# Mutating a minibinder against a DnaJ C-terminal domain

A lone tryptophan in a glycine-rich loop marks one end of the binding site on the target, a chaperone DnaJ C-terminal domain-containing protein from Mycobacteriales. The site continues along an exposed β-strand and across neighbouring loops rich in nonpolar residues. All structures and changes in binding described here are computed, with none measured experimentally.

Target sequence: MKWGPGGGHPGDLYVEIVEQQHDVFVRDGEDLHCTIRVPMVDAALGTTVTVDTIIDGPKEITIEPGTQPGHVAVLRGHGMPKLRSGVRGDVHAHLEVVIPSRLDHKQSKLLKEFKLLRDRDEAEVVSTASQNSGGLFSRLREAFSGR

Starting binder: MSRRERIAREAAERIEEVREIVRTESPSPAAEARIEALRLDLMAVLNQLGGEIVIVKMRYRFANADANQ

Folding the sequences together gives this model.
């Protein structure tokens, strides 16, 4: 960062140390963690999300079509500096998918029409700890879900 | 030497290195890159204190810069 016109004198150095309570990022050593909340339609169709990184400014993350909740997008080298090196930690952006809490009549109608096109999408009950036989049976059950 | 004292000494060392560059060198991409590297390293040193995220900003004018560049 350099002085603009009319600021400072030759040889001047000013150092500003700012301690930030950052409501977006949580520091884990040199790594930074944040959450990106993406509408369900955007997660399904794909989108680009901009993360305003602390040191390097805005960076784009591509969310591929069909990205699932819990996905972690990584902005390599955009975290905090590591001691005694030119190496930086990373930014980890944790994906949360947002489901609309309210739908107007038109939106509800469109989702019902979409549901009809999804002939294999049904709620299923699975164990919290997947079993080998349960996993196999779940796949077989889904294959025969026309029953 | 306490952890806080070590960190303070290391921070002061980086600041003095930047000051020396600003006072003795002419503006150049190499000199500015070295200052940037020191700024980031200073940030790393200060972030050893834990807690909040510490950002370091620097404003400087090289002593040997041409007037009216």
């Amino acid at each position: 960062m350099k002085w603009g016109p009319g600021g400072g004198h030759p040889g001047d150095l000013y150092v500003e140390i700012v301690e930030q309570q950052h409501d977006v990022f949580v520091r884990d050593g040199e790594d930074l963690h944040c959450t990106i909340r993406v509408p369900m339609v955007d997660a399904a169709l794909g989108t680009t999300v901009t993360v305003d990184t602390i040191i390097d400014g805005p960076k784009e993350i591509t969310i591929e079509p069909g990205t699932q909740p819990g996905h972690v997008a990584v902005l390599r080298g955009h975290g905090m500096p590591k001691l005694r090196s030119g190496v930086r930690g990373d930014v980890h952006a944790h994906l949360e998918v947002v489901i609309p809490s309210r739908l107007d009549h038109k939106q509800s109608k469109l989702l019902k029409e979409f549901k009809l096109l999804r002939d294999r999408d049904e709620a299923e009950v699975v164990s919290t700890a997947s079993q080998n036989s349960g996993g196999l049976f779940s796949r077989l059950r889904e294959a025969f879900s026309g029953r | 030497m306490s952890r806080r004292e070590r960190i303070a000494r290391e921070a002061a060392e980086r600041i003095e290195e930047v000051r020396e560059i600003v006072r003795t060198e002419s503006p150049s991409p190499a000199a500015e890159a070295r200052i940037e590297a020191l700024r980031l390293d200073l940030m790393a040193v200060l972030n050893q204190l834990g807690g909040e995220i510490v950002i370091v900003k620097m404003r400087y004018r090289f002593a040997n810069a041409d007037a009216n560049q």

The binder has two helices and a strand, which pairs with the target backbone between G11 and Q20. Its first helix covers target G11 and L13, and its second lies against target I55 and the loop from M80 to R84. Below, residues belong to the binder unless marked as the target's.

## 1. I55T

I55T is predicted to be tolerated, with no clear gain. This strand position keeps its backbone hydrogen bond to target V18, but the smaller threonine loses contact with target I54. Nearby, the G50 backbone gains a bond to target R27. The starting design remains the current lead.

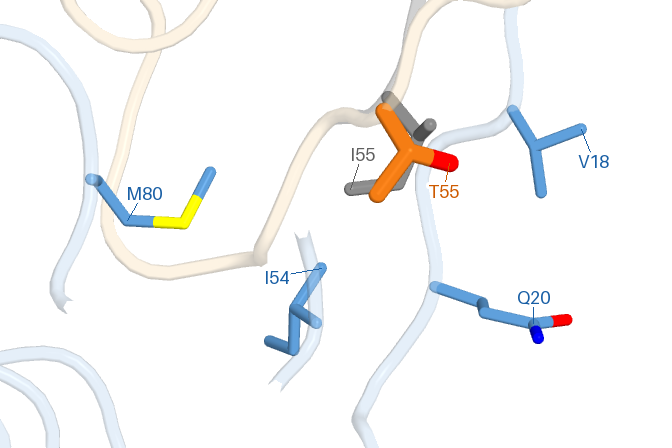
I55T, with the old side chain in gray, the new one in orange and target V18, Q20, I54 and M80 in blue. Only one of the repeated predictions is pictured each time, with dashes for its possible hydrogen bonds; the discussion ignores those that don't recur across predictions.

## 2. E10M, R19K, V22A, L40V

This mutant is a far poorer predicted binder and cannot be placed reliably on the target. In the current lead, helix residues E10 and R19 make little contact, whereas V22 rests on target G11 and L40 on target I55 and P81. Shortening V22 and L40 may loosen both helices, though no single mutation can be blamed.

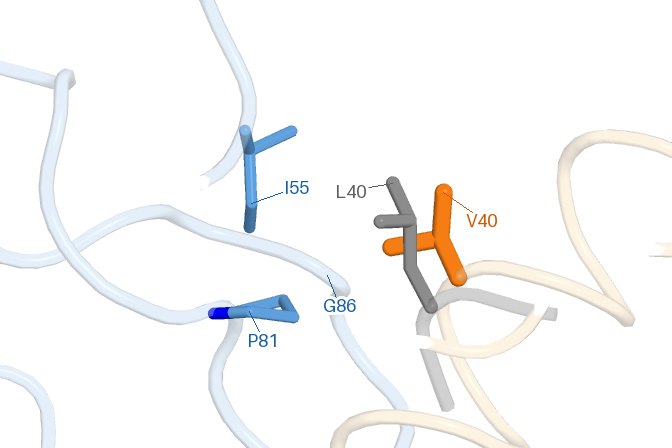
L40V beside target I55, P81 and G86.

## 3. M43I, V45L, E52G, R61S

The combination outperforms the start in silico and becomes the current lead. On the second helix, I43 keeps target I55 and P81 but gives up target M80, while L45 still meets target L83. S61 preserves the strand's backbone bonds without arginine's packing against target H9 and P10.

In the loop, G52 trades contact with target E19 for a backbone hydrogen bond to target R27, which G50 now also reaches. Glycine's flexibility may help the loop fit around that arginine, although its contribution is not isolated.

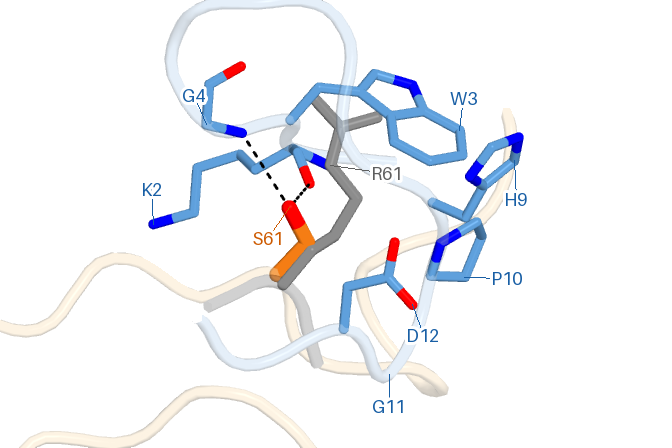
R61S with target W3, H9, P10, G11 and D12.

## 4. D41V, G50E, V56H, R59Q

Together these mutations are predicted to be severely damaging, and no dependable complex emerges. Valine cannot reproduce the hydrogen bond from D41 to the backbone of target R84, and G50E may restrict the loop beside target R27. On the strand, V56 only grazes the target, while R59 bonds to the backbone of target P5. Their separate effects are unresolved.

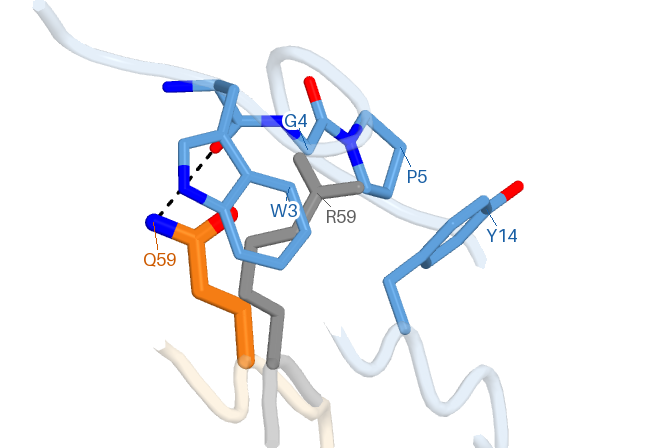
R59Q near target W3, P5 and Y14.

## 5. V22K, L45Q, V54I, K57A

The mutant is predicted to bind much worse, with its placement uncertain. V22K and L45Q put polar groups where nonpolar helix residues meet target G11 and L83, a plausible cost. V54I enlarges a strand residue lying against target E19, while K57A alters one that pairs with target E16 through its backbone.

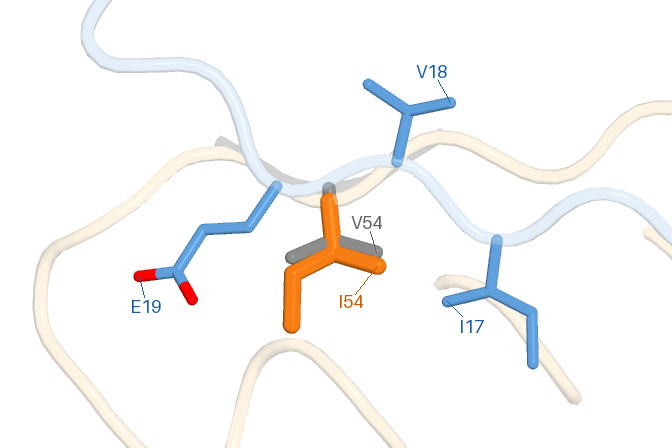
V54I alongside target I17, V18 and E19.

## 6. V18Y, L40F, L45I, A63L

This set underperforms badly in silico. Y18, F40 and I45 still meet target L13, P81 and L83, respectively, and L63 adds a backbone bond to target H9. However, V22 leaves target G11 and A44 leaves target P81, suggesting that the larger rings disturb how the helices sit.

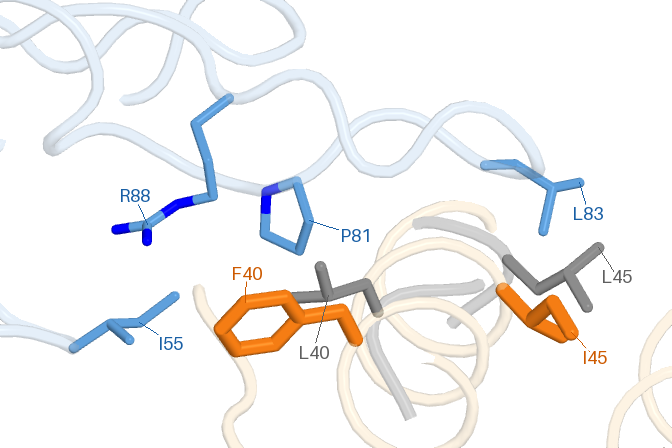
L40F and L45I among target I55, P81, L83 and R88.

## 7. A65F

Predicted binding is essentially unchanged by A65F, which is not retained. Neither residue makes a lasting contact from this position in the tail, so the added ring appears to have nothing to bury against.

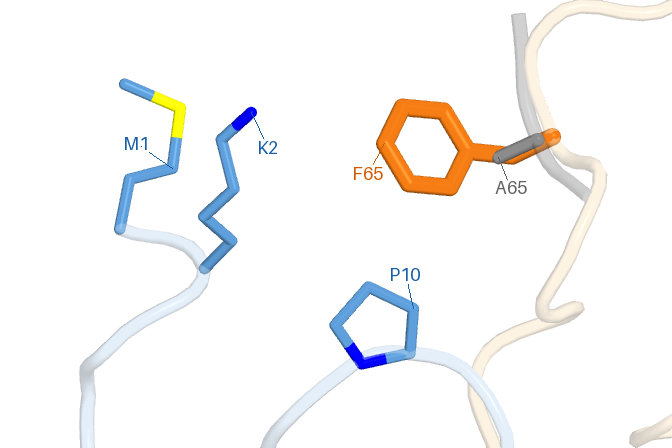
A65F with target M1, K2 and P10.

## 8. N47V, G51D, R59F, F62M

These mutations yield a much poorer predicted binder. V47 keeps the backbone bond to target R27 and F59 lies against target Y14, while loop residues D51 and M62 make little or no contact. The binder shifts, separating V22 from target G11 and I53 from target M80. Altered loops at both ends of the strand could be responsible.

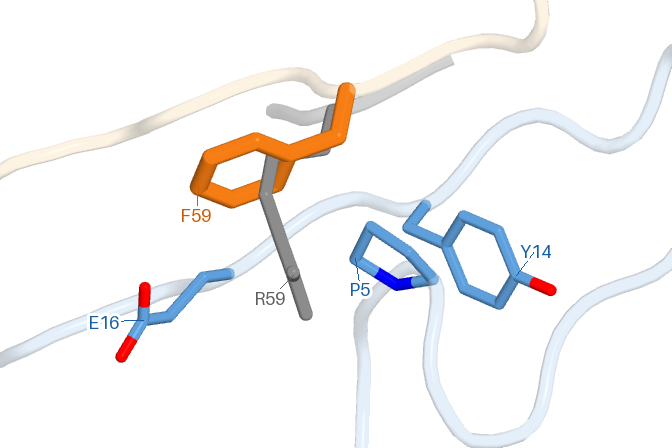
R59F beside target P5, Y14 and E16.

## 9. R59E

R59E performs about as well as the current lead in silico and is not adopted. The hydrogen bond to target P5 disappears, but backbone pairing with target Y14 survives. Tolerance of a charge reversal suggests that the main chain matters most here.

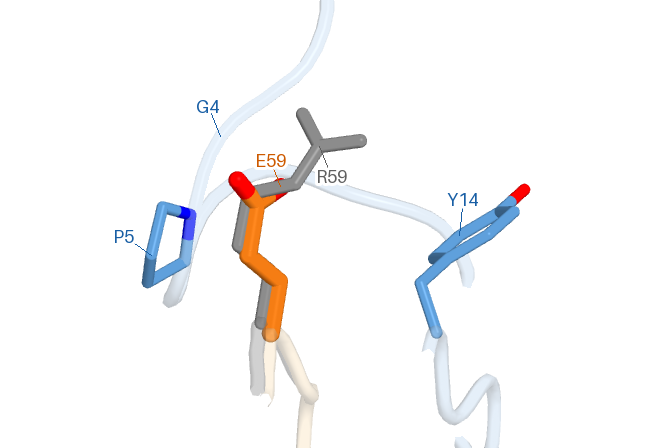
R59E near target G4, P5 and Y14.

## 10. L40Y, D41Y, I53M, K57L

The predicted damage from this combination is large. Y40 exchanges packing on target P81 for contact with target I55 and a hydrogen bond to target R88, and Y41 loses the bond to target R84. M53 reaches target H22 but no longer packs against target Q20, R27 or M80. L57 adds packing on target E16, which apparently cannot offset the altered fit of the helix and loop.

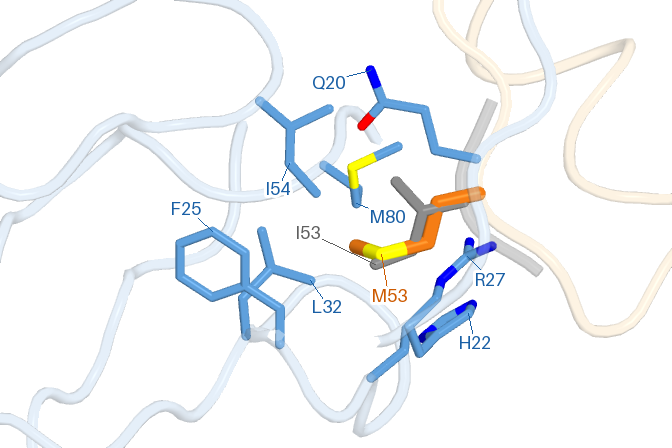
I53M among target Q20, H22, F25, R27, I54 and M80.

## 11. R14W, V18Y, L40F, R59L

This mutant falls far below the current lead in silico. W14 replaces a like-charge approach to target R84 with packing, and L59 meets target W3, both seemingly favorable changes. F40 touches target I55 and P81, but Y18 only brushes target L13. V18Y and L40F also occur in mutant 6, which casts suspicion on aromatic bulk there without isolating either.

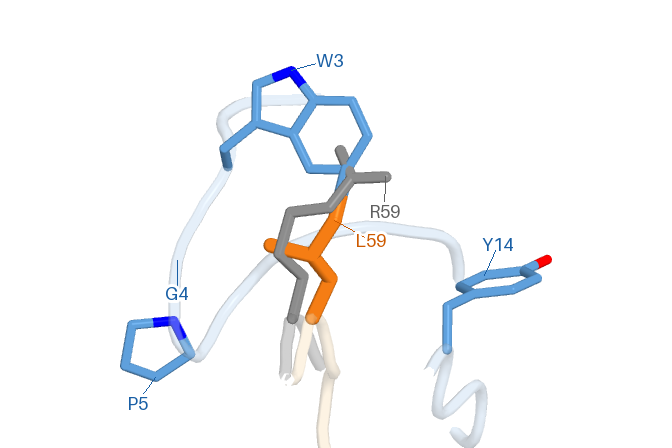
R59L with target W3, P5 and Y14.

## 12. I15V, Q48Y, R59H, Y60M

Binding is predicted to be far worse, and the modelled arrangement is unreliable. Helix residues I15 and Q48 are marginal contacts in the current lead, whereas R59 pairs with target Y14 and Y60 covers target L13. Losing the Y60 ring may weaken that nonpolar patch, but the cause is uncertain.

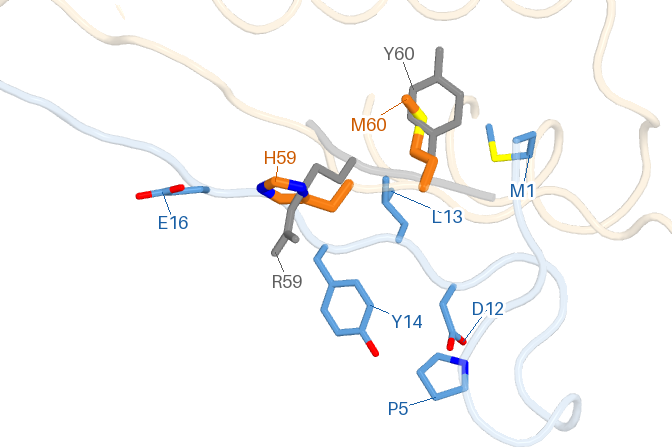
R59H and Y60M beside target P5, D12, L13 and Y14.

## 13. L40W, V54F, M58I, F62V

The mutant strongly underperforms in silico. W40 extends to target I55 and R88, and F54 to target I17. In contrast, I58 loses methionine's packing on target V15, V62 has no lasting contact, and V22 leaves target G11. Added bulk does not appear to compensate for a looser fit along the target strand.

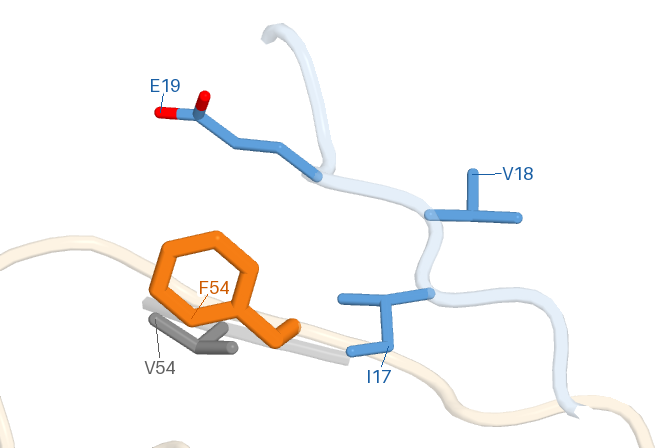
V54F against target I17, V18 and E19.

## 14. F62V

F62V alone is predicted to be highly damaging. F62, just past the strand, only skims target P10 and G11, and valine instead skims target P5 and H9. Yet target G11 loses its contact with V22 and its backbone bond to S61, while target W3 meets V22, P27 and I35. The phenyl ring may therefore organize this end of the interface, and its loss could be enough to explain mutant 13.

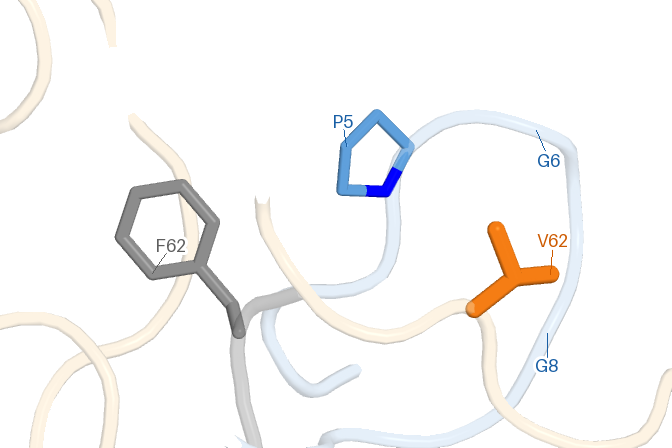
F62V with target P5, G6 and G8, the old binder superimposed on the new pose.

## 15. R19H

R19H is predicted to be neutral, leaving the current lead in place. From the first helix, histidine packs against target L13 and bonds to the backbone of target G11. S61 meanwhile loses its backbone bond to target D12, so the changes may cancel.

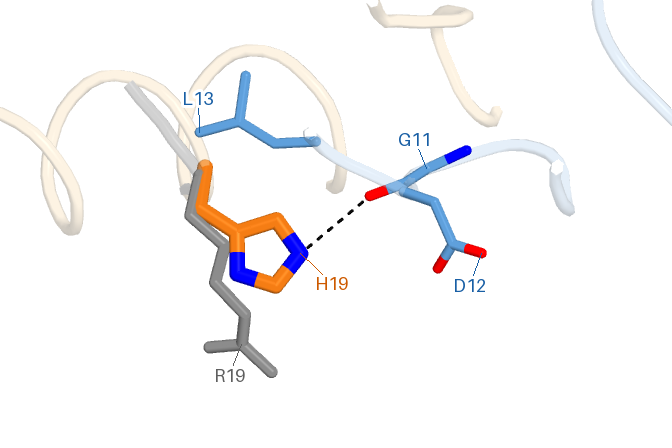
R19H next to target G11, D12 and L13.

## 16. I55T

Here I55T gives a better predicted binder, which becomes the current lead. Threonine keeps the backbone bond to target V18 and, unlike in mutant 1, stays in contact with target I54. V54 gains packing on target I17, while G50 releases target R27. Threonine is β-branched like isoleucine and suits a strand, but its benefit seems to depend on the mutations inherited from mutant 3.

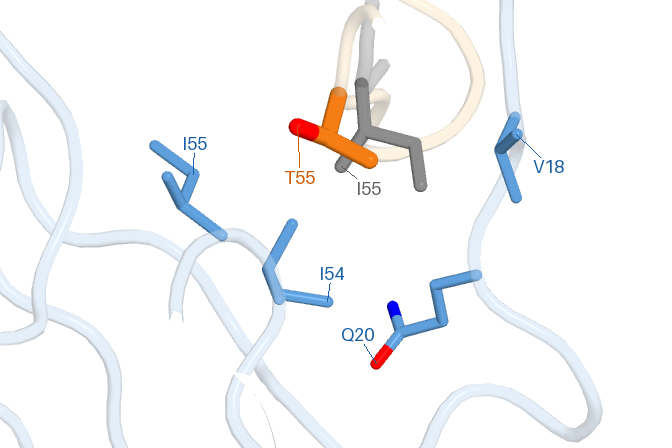
I55T with target V18, Q20, I54 and I55.

## 17. R14I, E25A, T55N, S61R

These mutations are predicted to be tolerated but bring no advantage, and none is kept. I14 removes the like charge near target R84, and loop position 25 stays off the interface. N55 adds a hydrogen bond to the backbone of target I54, while R61 reaches target G8, H9 and P10. The extra contacts do not explain the unchanged result.

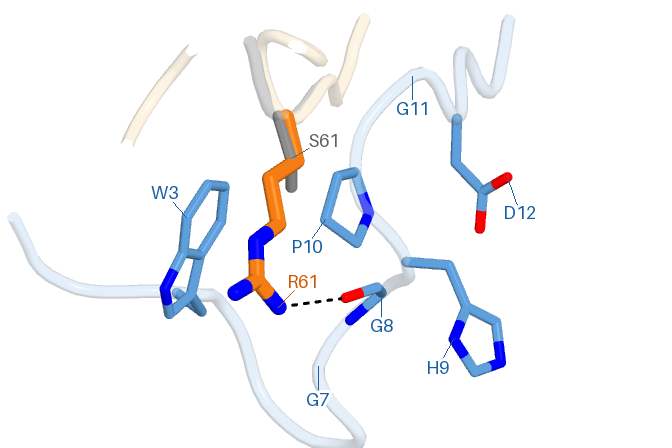
S61R among target W3, G8, H9, P10, G11 and D12.

## 18. N47S

With N47S, the design is predicted to bind far worse. Both residues bond to target R27 through their backbone, so the contacts offer no explanation. Asparagine may help shape the passage from the second helix into the loop in a way that serine cannot.

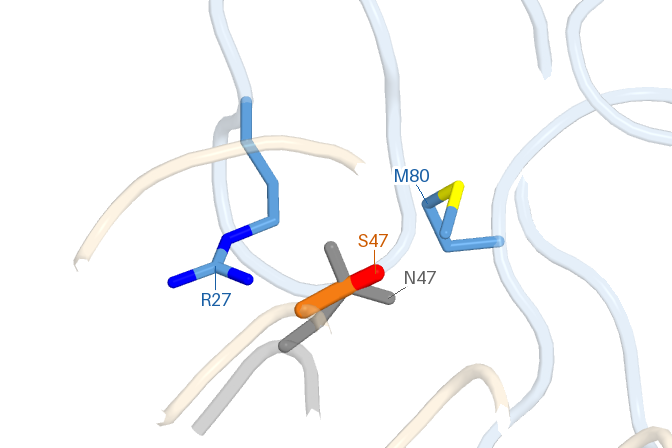
N47S near target R27 and M80.

## 19. S61R

Restoring arginine makes little difference in silico, and S61 stays. R61 adds packing on target H9 and P10 while keeping the backbone bonds to target G11 and D12. This suggests that R61S is not the main source of the gain in mutant 3.

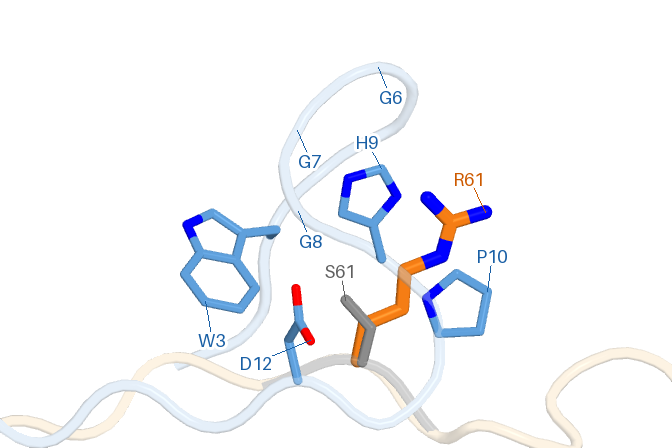
S61R beside target W3, H9, P10 and D12.

## The final design

Mutant 16 is the best design overall, carrying M43I, V45L, E52G, I55T and R61S. It is predicted to bind far better than the start, and its interface is modelled with confidence.

Final sequence: MSRRERIAREAAERIEEVREIVRTESPSPAAEARIEALRLDLIALLNQLGGGIVTVKMRYSFANADANQ

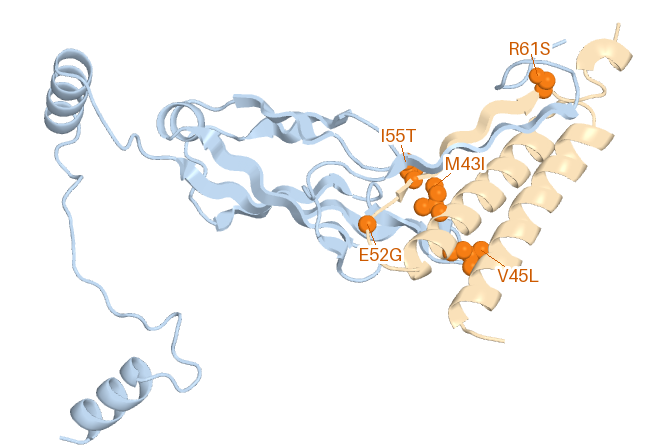
The final complex, with the target in pale blue, the binder in pale orange and side chains that differ from the start as orange spheres.

## What this target wants from a binder

The predictions favor continuous strand pairing, with binder positions 53, 55, 57, 59 and 61 bonding to the target backbone from Q20 back to G11. Position 59 accepts arginine or glutamate, position 61 accepts serine or arginine, and threonine is preferred to isoleucine at 55 in the final background.

Around the strand, the favored side chains are mostly nonpolar and moderate in size. V18, M58 and the larger Y60 cover target L13, V22 rests on target G11, and I53 fits among target F25, I54 and M80. L40, I43, A44 and L45 span target I55, P81 and L83. Polar anchors come from D41, at the backbone of target R84, and the N47 backbone, at target R27, just ahead of a glycine-rich loop.

The clearest changes to avoid are N47S and F62V, each predicted to be very damaging alone despite little direct side-chain contact. Aromatic residues at 18 and 40 and polar ones at 22 and 45 also look unfavorable, although that evidence comes only from combined mutations.